How can a nanobody grip a largely helical site where nonpolar side chains lie among hydroxyl groups and charges of both signs? It has to cover the greasy patches while finding partners for the polar groups it buries. The target here is a RelE/StbE family addiction module toxin from Bacteroides.

Target sequence: MKLKWLPIATIHADNCYEFLAQKDKKDALSIYRKMTEGAAFLAKNPYGGPLESSLEDQVEVYRSLVVHNYKLIYRVLEETQTVEIAAVWDVRRNPQTLSV

Starting nanobody: EVQLVESGGGLVQPGRSLTLSCAASGFTVSSYLTGWYRQAPGKQRELVAAIQNRKAGYADSVKGRFTISRDNAKNSIYLQMNSLRPEDTALYYCARINFGSPIGAAVWGQGTQVTVSS

This is the structural model for those sequences.
């Protein structure tokens, strides 16, 4: 399928990289690569991530893939054959604060 | 050639508003992910707003105060900044954001300075 990052998910990933890079640039780059590789995996395996339990009350169906300490929150848009990355979320945060 | 020219920066008092403009040439703004970065001296760069198609996103630090928009006829991107705070003081850059690159491989303008001070 096609891969699309929503603008908000791009902001999450960019600012996550910038935050980590203050401490360790090599580690930040490694984690960023894992995020982009994870998203590419989902484009080839759209249902590879489980349903996201913290978003069960949403009309839209959200799935997630864990990459390091982060979740890639995504949807599968069958009409356009698109995997849409909707958020990047730190798994150490309260899951009730996740919004899409 | 791709060019991005920012304008509209200045000195403003806290609580006031300011609109930044970005004139783009060499590409069509509606076809790309575009946005606004900011960087203050000694601080890391921050992507504060981005837009593609009809969807916009904002960093938590500016959500509810800043609005990104575009004018396709003028091939331009705007950042409306309301309720400005001293911590919004930074050099603001308009950018075309490239997919799949390391973060920071965007095409940038020269930047426009925003200073929020009493």
């Amino acid at each position: 399928m096609k891969l699309k990052w929503l603008p908000i998910a791009t902001i999450h990933a960019d600012n996550c990289y910038e935050f980590l890079a203050q401490k360790d640039k090599k580690d930040a780059l490694s984690i960023y690569r894992k995020m982009t590789e994870g998203a590419a995996f989902l484009a080839k395996n759209p249902y590879g991530g489980p349903l996201e339990s913290s978003l069960e009350d949403q009309v839209e169906v959200y799935r997630s893939l864990v990459v390091h300490n982060y979740k890639l929150i995504y949807r599968v848009l069958e009409e356009t054959q698109t995997v849409e990355i909707a958020a990047v979320w730190d798994v150490r945060r309260n899951p009730q604060t996740l919004s899409v | 050639e791709v060019q991005l020219v920012e304008s509209g920066g200045g000195l403003v008092q806290p609580g006031r508003s300011l609109t930044l403009s970005c004139a783009a040439s060499g590409f069509t703004v509606s076809s790309y992910l575009t946005g606004w970065y900011r960087q203050a001296p000694g601080k890391q760069r921050e992507l504060v707003a981005a837009i593609q198609n009809r969807k916009a996103g904002y960093a938590d630090s500016v959500k509810g105060r800043f609005t990104i928009s575009r004018d396709n006829a003028k091939n331009s991107i705007y950042l409306q900044m309301n309720s400005l705070r001293p911590e919004d003081t930074a050099l603001y850059y308009c950018a075309r954001i490239n997919f799949g690159s390391p973060i920071g491989a965007a095409v940038w303008g020269q930047g426009t300075q925003v200073t929020v001070s009493s």

All structures and outcomes here are computed, not measured. Numbering is sequential along each chain and follows no antibody scheme. Each mutant is made from, and compared with, the best design so far.

## Mutant 1

After L33Q/S101R, does binding to the target go down?

Prediction: No, it goes up, and both mutations are kept. In CDR1, Gln33 preserves leucine's packing against target Pro7 and Thr10, while its amide adds hydrogen bonds to Thr10 and the Trp5 backbone. In CDR3, Arg101 gives up serine's backbone hydrogen bond to target Tyr32. Glutamine therefore seems the likelier source of the gain.

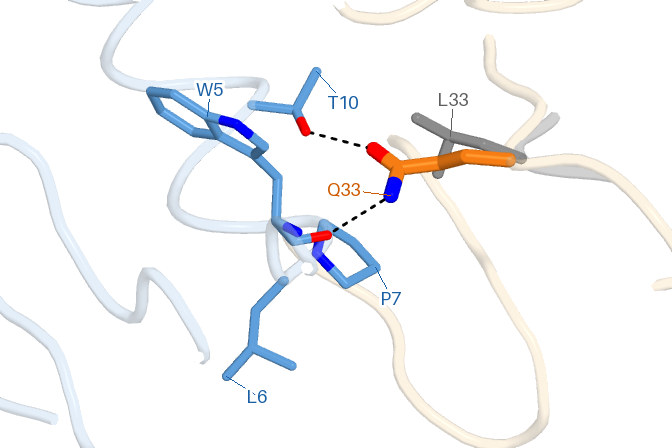
L33Q beside target Trp5, Pro7 and Thr10, with the old side chain gray, the new one orange and target residues blue. These views use one predicted model apiece and draw its polar contacts as dashes; a bond that most other predictions lack is treated as absent in the text.

## Mutant 2

Does K55D/I97F/F99K impair binding?

Prediction: No, modelled binding improves, and all three carry forward. In CDR2, Asp55 replaces a positive charge and forms a salt bridge with target Lys4. In CDR3, Phe97 rests on target Thr10 as isoleucine did. Lys99 abandons phenylalanine's contacts with target Trp5 and Thr10, but binder Pro102 and Ile103 now cover Trp5. Both charge matching and repacking may contribute.

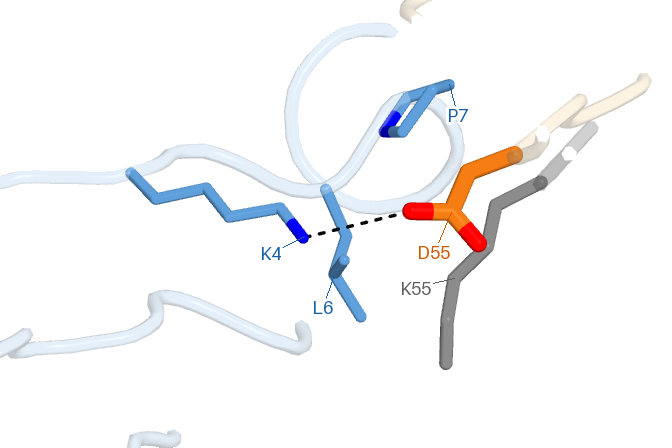
K55D near target Lys4, Leu6 and Pro7.

## Mutant 3

What does A50I/F97V/I103D do to complex formation?

Prediction: It is strongly disfavored. The pose shifts, and binder Gln33 loses its hydrogen bonds. Ile50 in CDR2 reaches target Thr10, which Val97 in CDR3 no longer holds. Binder Asp103 trades isoleucine's contacts with target Trp5, Ala13, Tyr32 and Met35 for Tyr17. A carboxylate probably suits that nonpolar patch poorly.

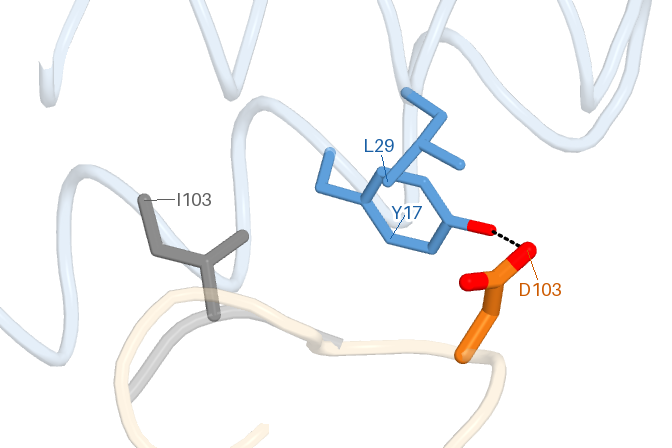
I103D near target Tyr17 and Leu29, with the old binder laid onto the new pose.

## Mutant 4

Would D55N/R101Y/G104Q count as affinity maturation?

Prediction: No, computed affinity stays about flat, and the mutant is set aside. Neutral Asn55 loses the salt bridge to target Lys4. In CDR3, Tyr101 only grazes target Tyr32, as arginine did; Gln104 gains packing there, while Ile103 loses its backbone hydrogen bond. Either the changes offset one another or the lost bonds matter little.

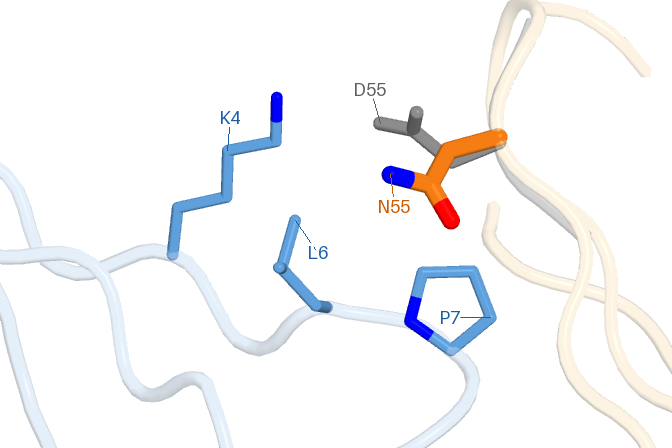
D55N near target Lys4, Leu6 and Pro7.

## Mutant 5

How does I51Y/Y58R/R101A affect affinity?

Prediction: Affinity drops steeply, and no reliable binding pose emerges. Beforehand, CDR2 residues Ile51 and Tyr58 only skim the target around Pro7, Ile8 and Ile11, and binder Arg101 is equally peripheral. These contacts do not explain the loss, though the nanobody's own packing may be disturbed.

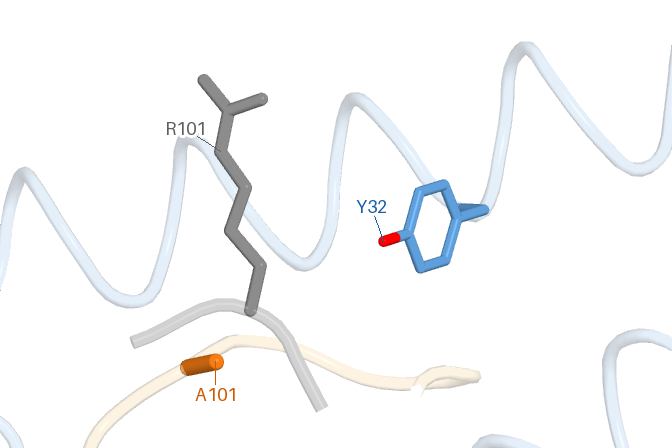
R101A beside target Tyr32.

## Mutant 6

Tighter or looser binding after A50W/F97Q?

Prediction: Much looser, with no dependable pose. Binder Ala50 sits against target Pro7 and Ile11, where an indole ring probably cannot fit. Replacing binder Phe97 also removes the ring that covers target Thr10.

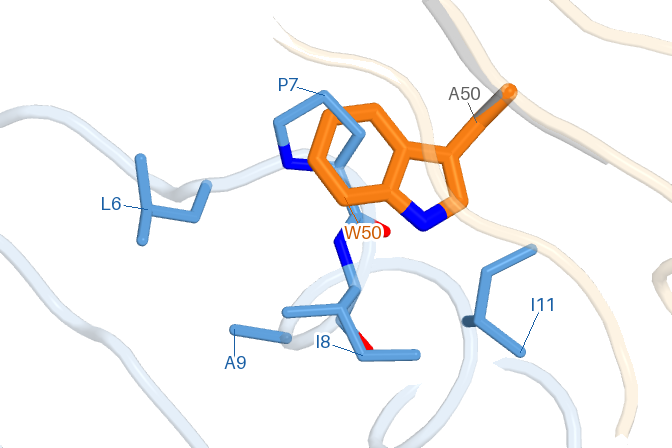
A50W overlaid on the earlier pose, near target Pro7, Ile8 and Ile11.

## Mutant 7

Does binding go down after A50Y/G104N?

Prediction: Yes, sharply, and the binder cannot be placed with confidence. Its Gly104 has only glancing contact with target Asp14 and Tyr32, so suspicion falls on the large ring replacing Ala50 against the target helix.

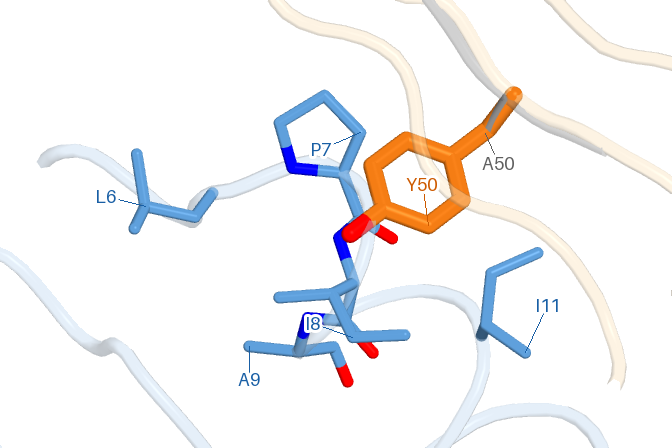
A50Y overlaid on the earlier pose, near target Pro7, Ile8 and Ile11.

## Mutant 8

Is binding impaired by Q33H/G100L/G104S?

Prediction: Yes, severely. Binder His33 still bonds to the target's Trp5 backbone but loses both packing and hydrogen bonding with Thr10, perhaps because a rigid ring cannot span both partners. Leu100 and Ser104 make no lasting target contact and replace glycines that may help CDR3 bend.

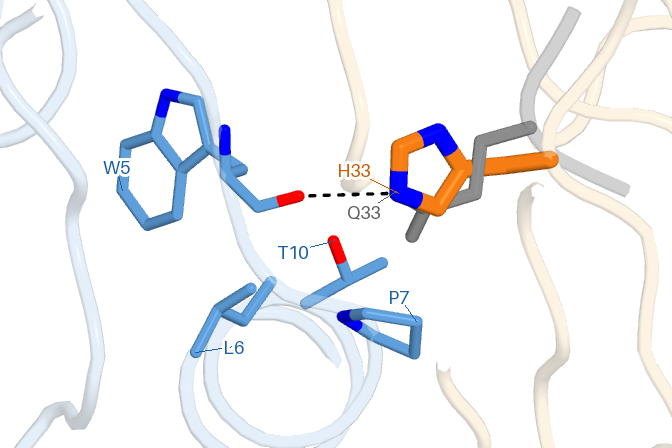
Q33H beside target Trp5, Pro7 and Thr10.

## Mutant 9

What is expected of complex formation after A56T/N98D?

Prediction: It is essentially unaffected, and neither mutation is kept. Thr56 in CDR2 brushes target Pro7, as alanine did, and also Ile8. Position 98 in CDR3 stays out of steady contact either way. Both seem too peripheral to matter much.

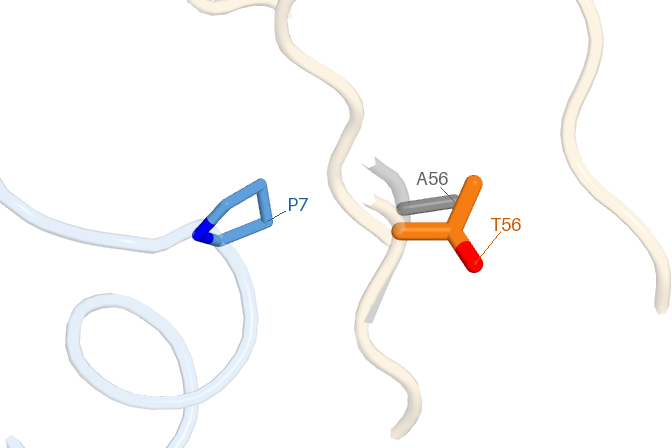
A56T beside target Pro7.

## Mutant 10

Would Q52D/G104T/A106D be an affinity-maturing change?

Prediction: Yes, computed affinity rises, and this becomes the best design so far. In CDR2, Gln52 hardly reaches the target, whereas Asp52 lies against Pro7 and takes over the Lys4 salt bridge from binder Asp55. Thr104 and Asp106 in CDR3 offer little direct contact, although binder Ile103 gains target Thr10 and Thr36 while losing Ala13. The new charge pair plausibly helps, even though binder Arg54 now brings a like charge near Lys4.

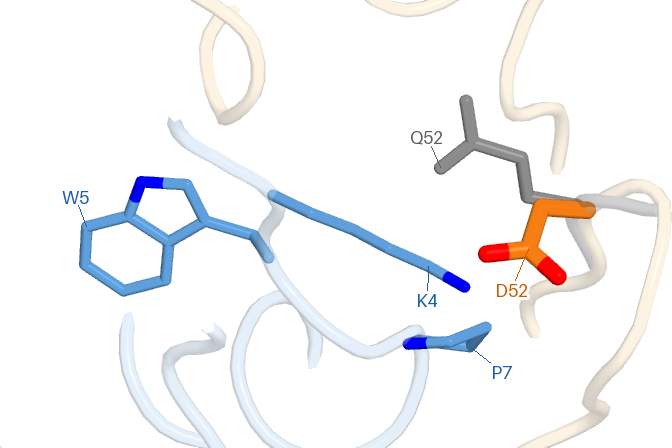
Q52D near target Lys4, Trp5 and Pro7.

## Mutant 11

What effect does G57M/P102W/I103L have on affinity?

Prediction: A large decrease, leaving the pose uncertain. Binder Pro102 and Ile103 both cover target Trp5, and Ile103 also meets Thr10, Tyr32 and Thr36. Their replacements are still nonpolar, so shape may be the problem. Alternatively, Met57 in CDR2 may crowd the target helix that glycine just skirts.

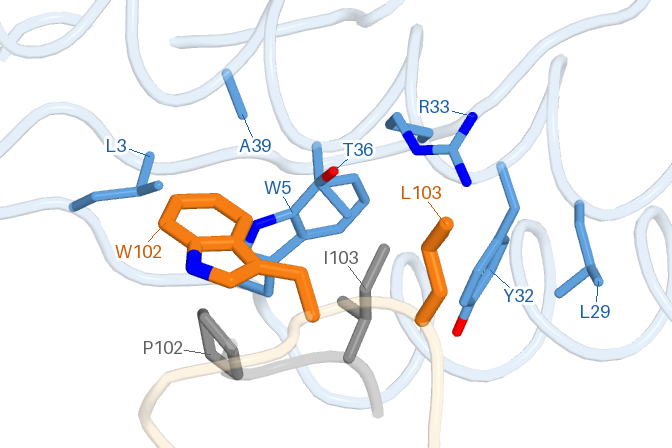
I103L and P102W overlaid on the earlier pose, near target Trp5, Tyr32 and Thr36.

## Mutant 12

Is binding tighter or looser with Q33L/D55K/I103Y?

Prediction: Looser. Binder Leu33 touches target Pro7 and Thr10 but cannot make glutamine's hydrogen bonds. Binder Lys55 stays on Pro7 while returning positive charge to the region of target Lys4. Binder Tyr103 retains much of isoleucine's packing, so the two reversions are the likelier causes.

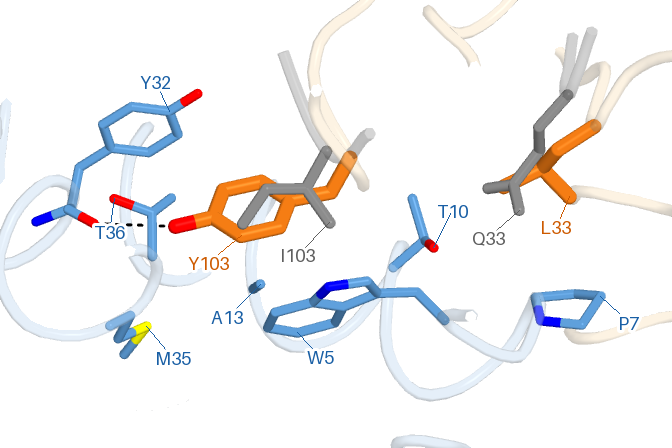
I103Y and Q33L among target Trp5, Pro7, Thr10 and Tyr32.

## Mutant 13

After D52P/D55F/G57L, does binding fall?

Prediction: Yes, a long way, and no convincing pose remains. CDR2 loses both aspartates that rest on target Pro7, including the partner of Lys4. Proline may also distort the loop, and leucine again adds bulk in place of binder Gly57.

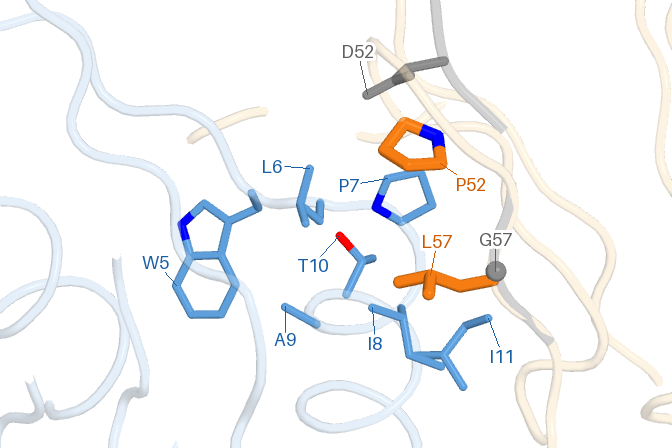
G57L and D52P overlaid on the earlier pose, near target Trp5, Pro7, Ile8 and Ile11.

## Mutant 14

Does D52I/R101W impair binding to the target?

Prediction: Yes, greatly, with no trustworthy pose. Binder Arg101 has no steady target contact to lose, and an aromatic ring was tolerated there in mutant 4. That points toward binder Ile52, which cannot replace aspartate's salt bridge to target Lys4.

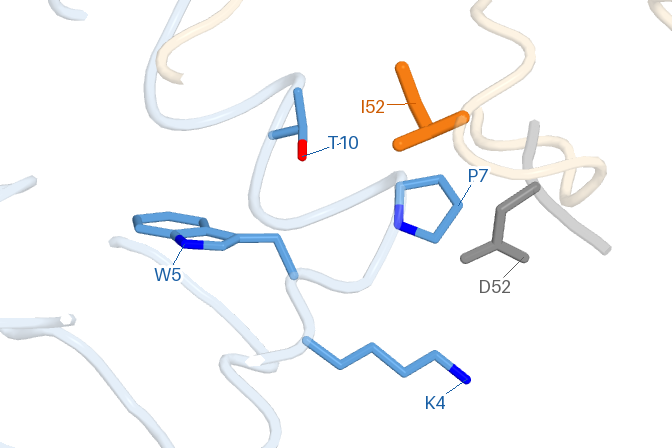
D52I near target Lys4, Trp5 and Pro7.

## Mutant 15

How does complex formation respond to A50D/R54S/P102I?

Prediction: It is heavily disfavored, and the pose is unresolved. Ser54 in CDR2 should ease repulsion with target Lys4, but any benefit is hidden. Binder Asp50 would bury a charge against nonpolar target Pro7 and Ile11, while Ile102 removes the proline ring lying on target Trp5.

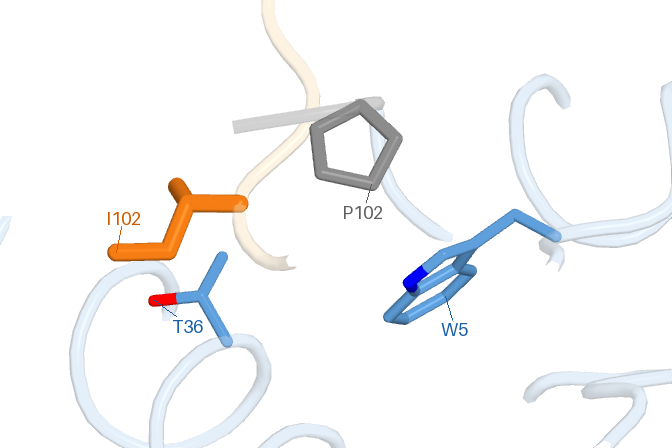
P102I overlaid on the earlier pose, near target Trp5 and Thr36.

## Mutant 16

Does Q33W/Y58I/A59E mature affinity?

Prediction: No, modelled affinity erodes badly. Binder Trp33 lies on target Trp5 and Thr10 without glutamine's hydrogen bonds, and binder Ala50, Phe97 and Ile103 each lose some packing, suggesting that its bulk disrupts the fit. In CDR2, Ile58 remains marginal, and Glu59 gains contact with target Ile11 without making up the loss.

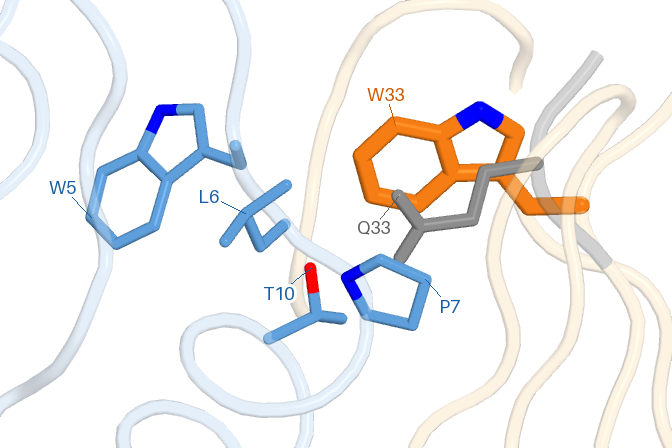
Q33W beside target Trp5, Pro7 and Thr10.

## What does this target want from a binder?

The best design overall is mutant 10, predicted to bind far better than the start. It carries L33Q/Q52D/K55D/I97F/F99K/S101R/G104T/A106D.

Final sequence: EVQLVESGGGLVQPGRSLTLSCAASGFTVSSYQTGWYRQAPGKQRELVAAIDNRDAGYADSVKGRFTISRDNAKNSIYLQMNSLRPEDTALYYCARFNKGRPITADVWGQGTQVTVSS

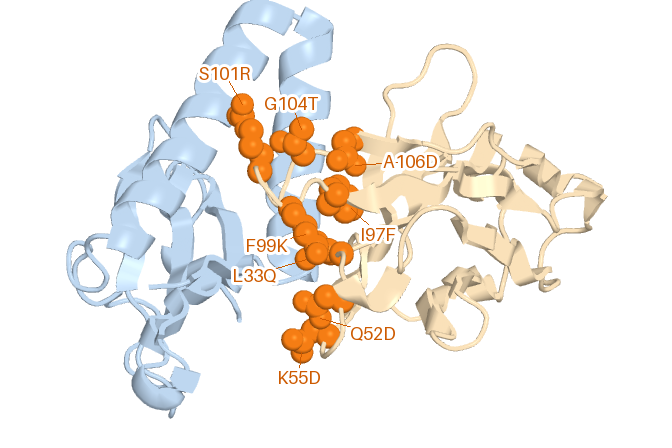
The final complex, with the target pale blue, the binder pale orange and side chains that differ from the start as orange spheres.

Because mutations always come in groups, lessons about single positions are inferences. The predictions favor glutamine at binder position 33, bonding to both target Thr10 and the Trp5 backbone, and a CDR2 carboxylate, preferably Asp52, facing target Lys4. They also favor closely fitted nonpolar side chains in CDR3: Phe97 on target Thr10, Pro102 on Trp5, and Ile103 among Trp5, Thr10, Tyr32 and Thr36.

The framework, never varied here, supplies the rest. Its Tyr37 hydrogen bonds to target Asp14, its Arg45 pairs with Glu18, its Gln44 meets Gln22, and its Leu47 covers Thr10, Ile11 and Asp14.

The predictions disfavor designs that put bulk or charge at binder Ala50, enlarge Gly57, place an acid at 103, or give up the polar bonds of Gln33 or Asp52.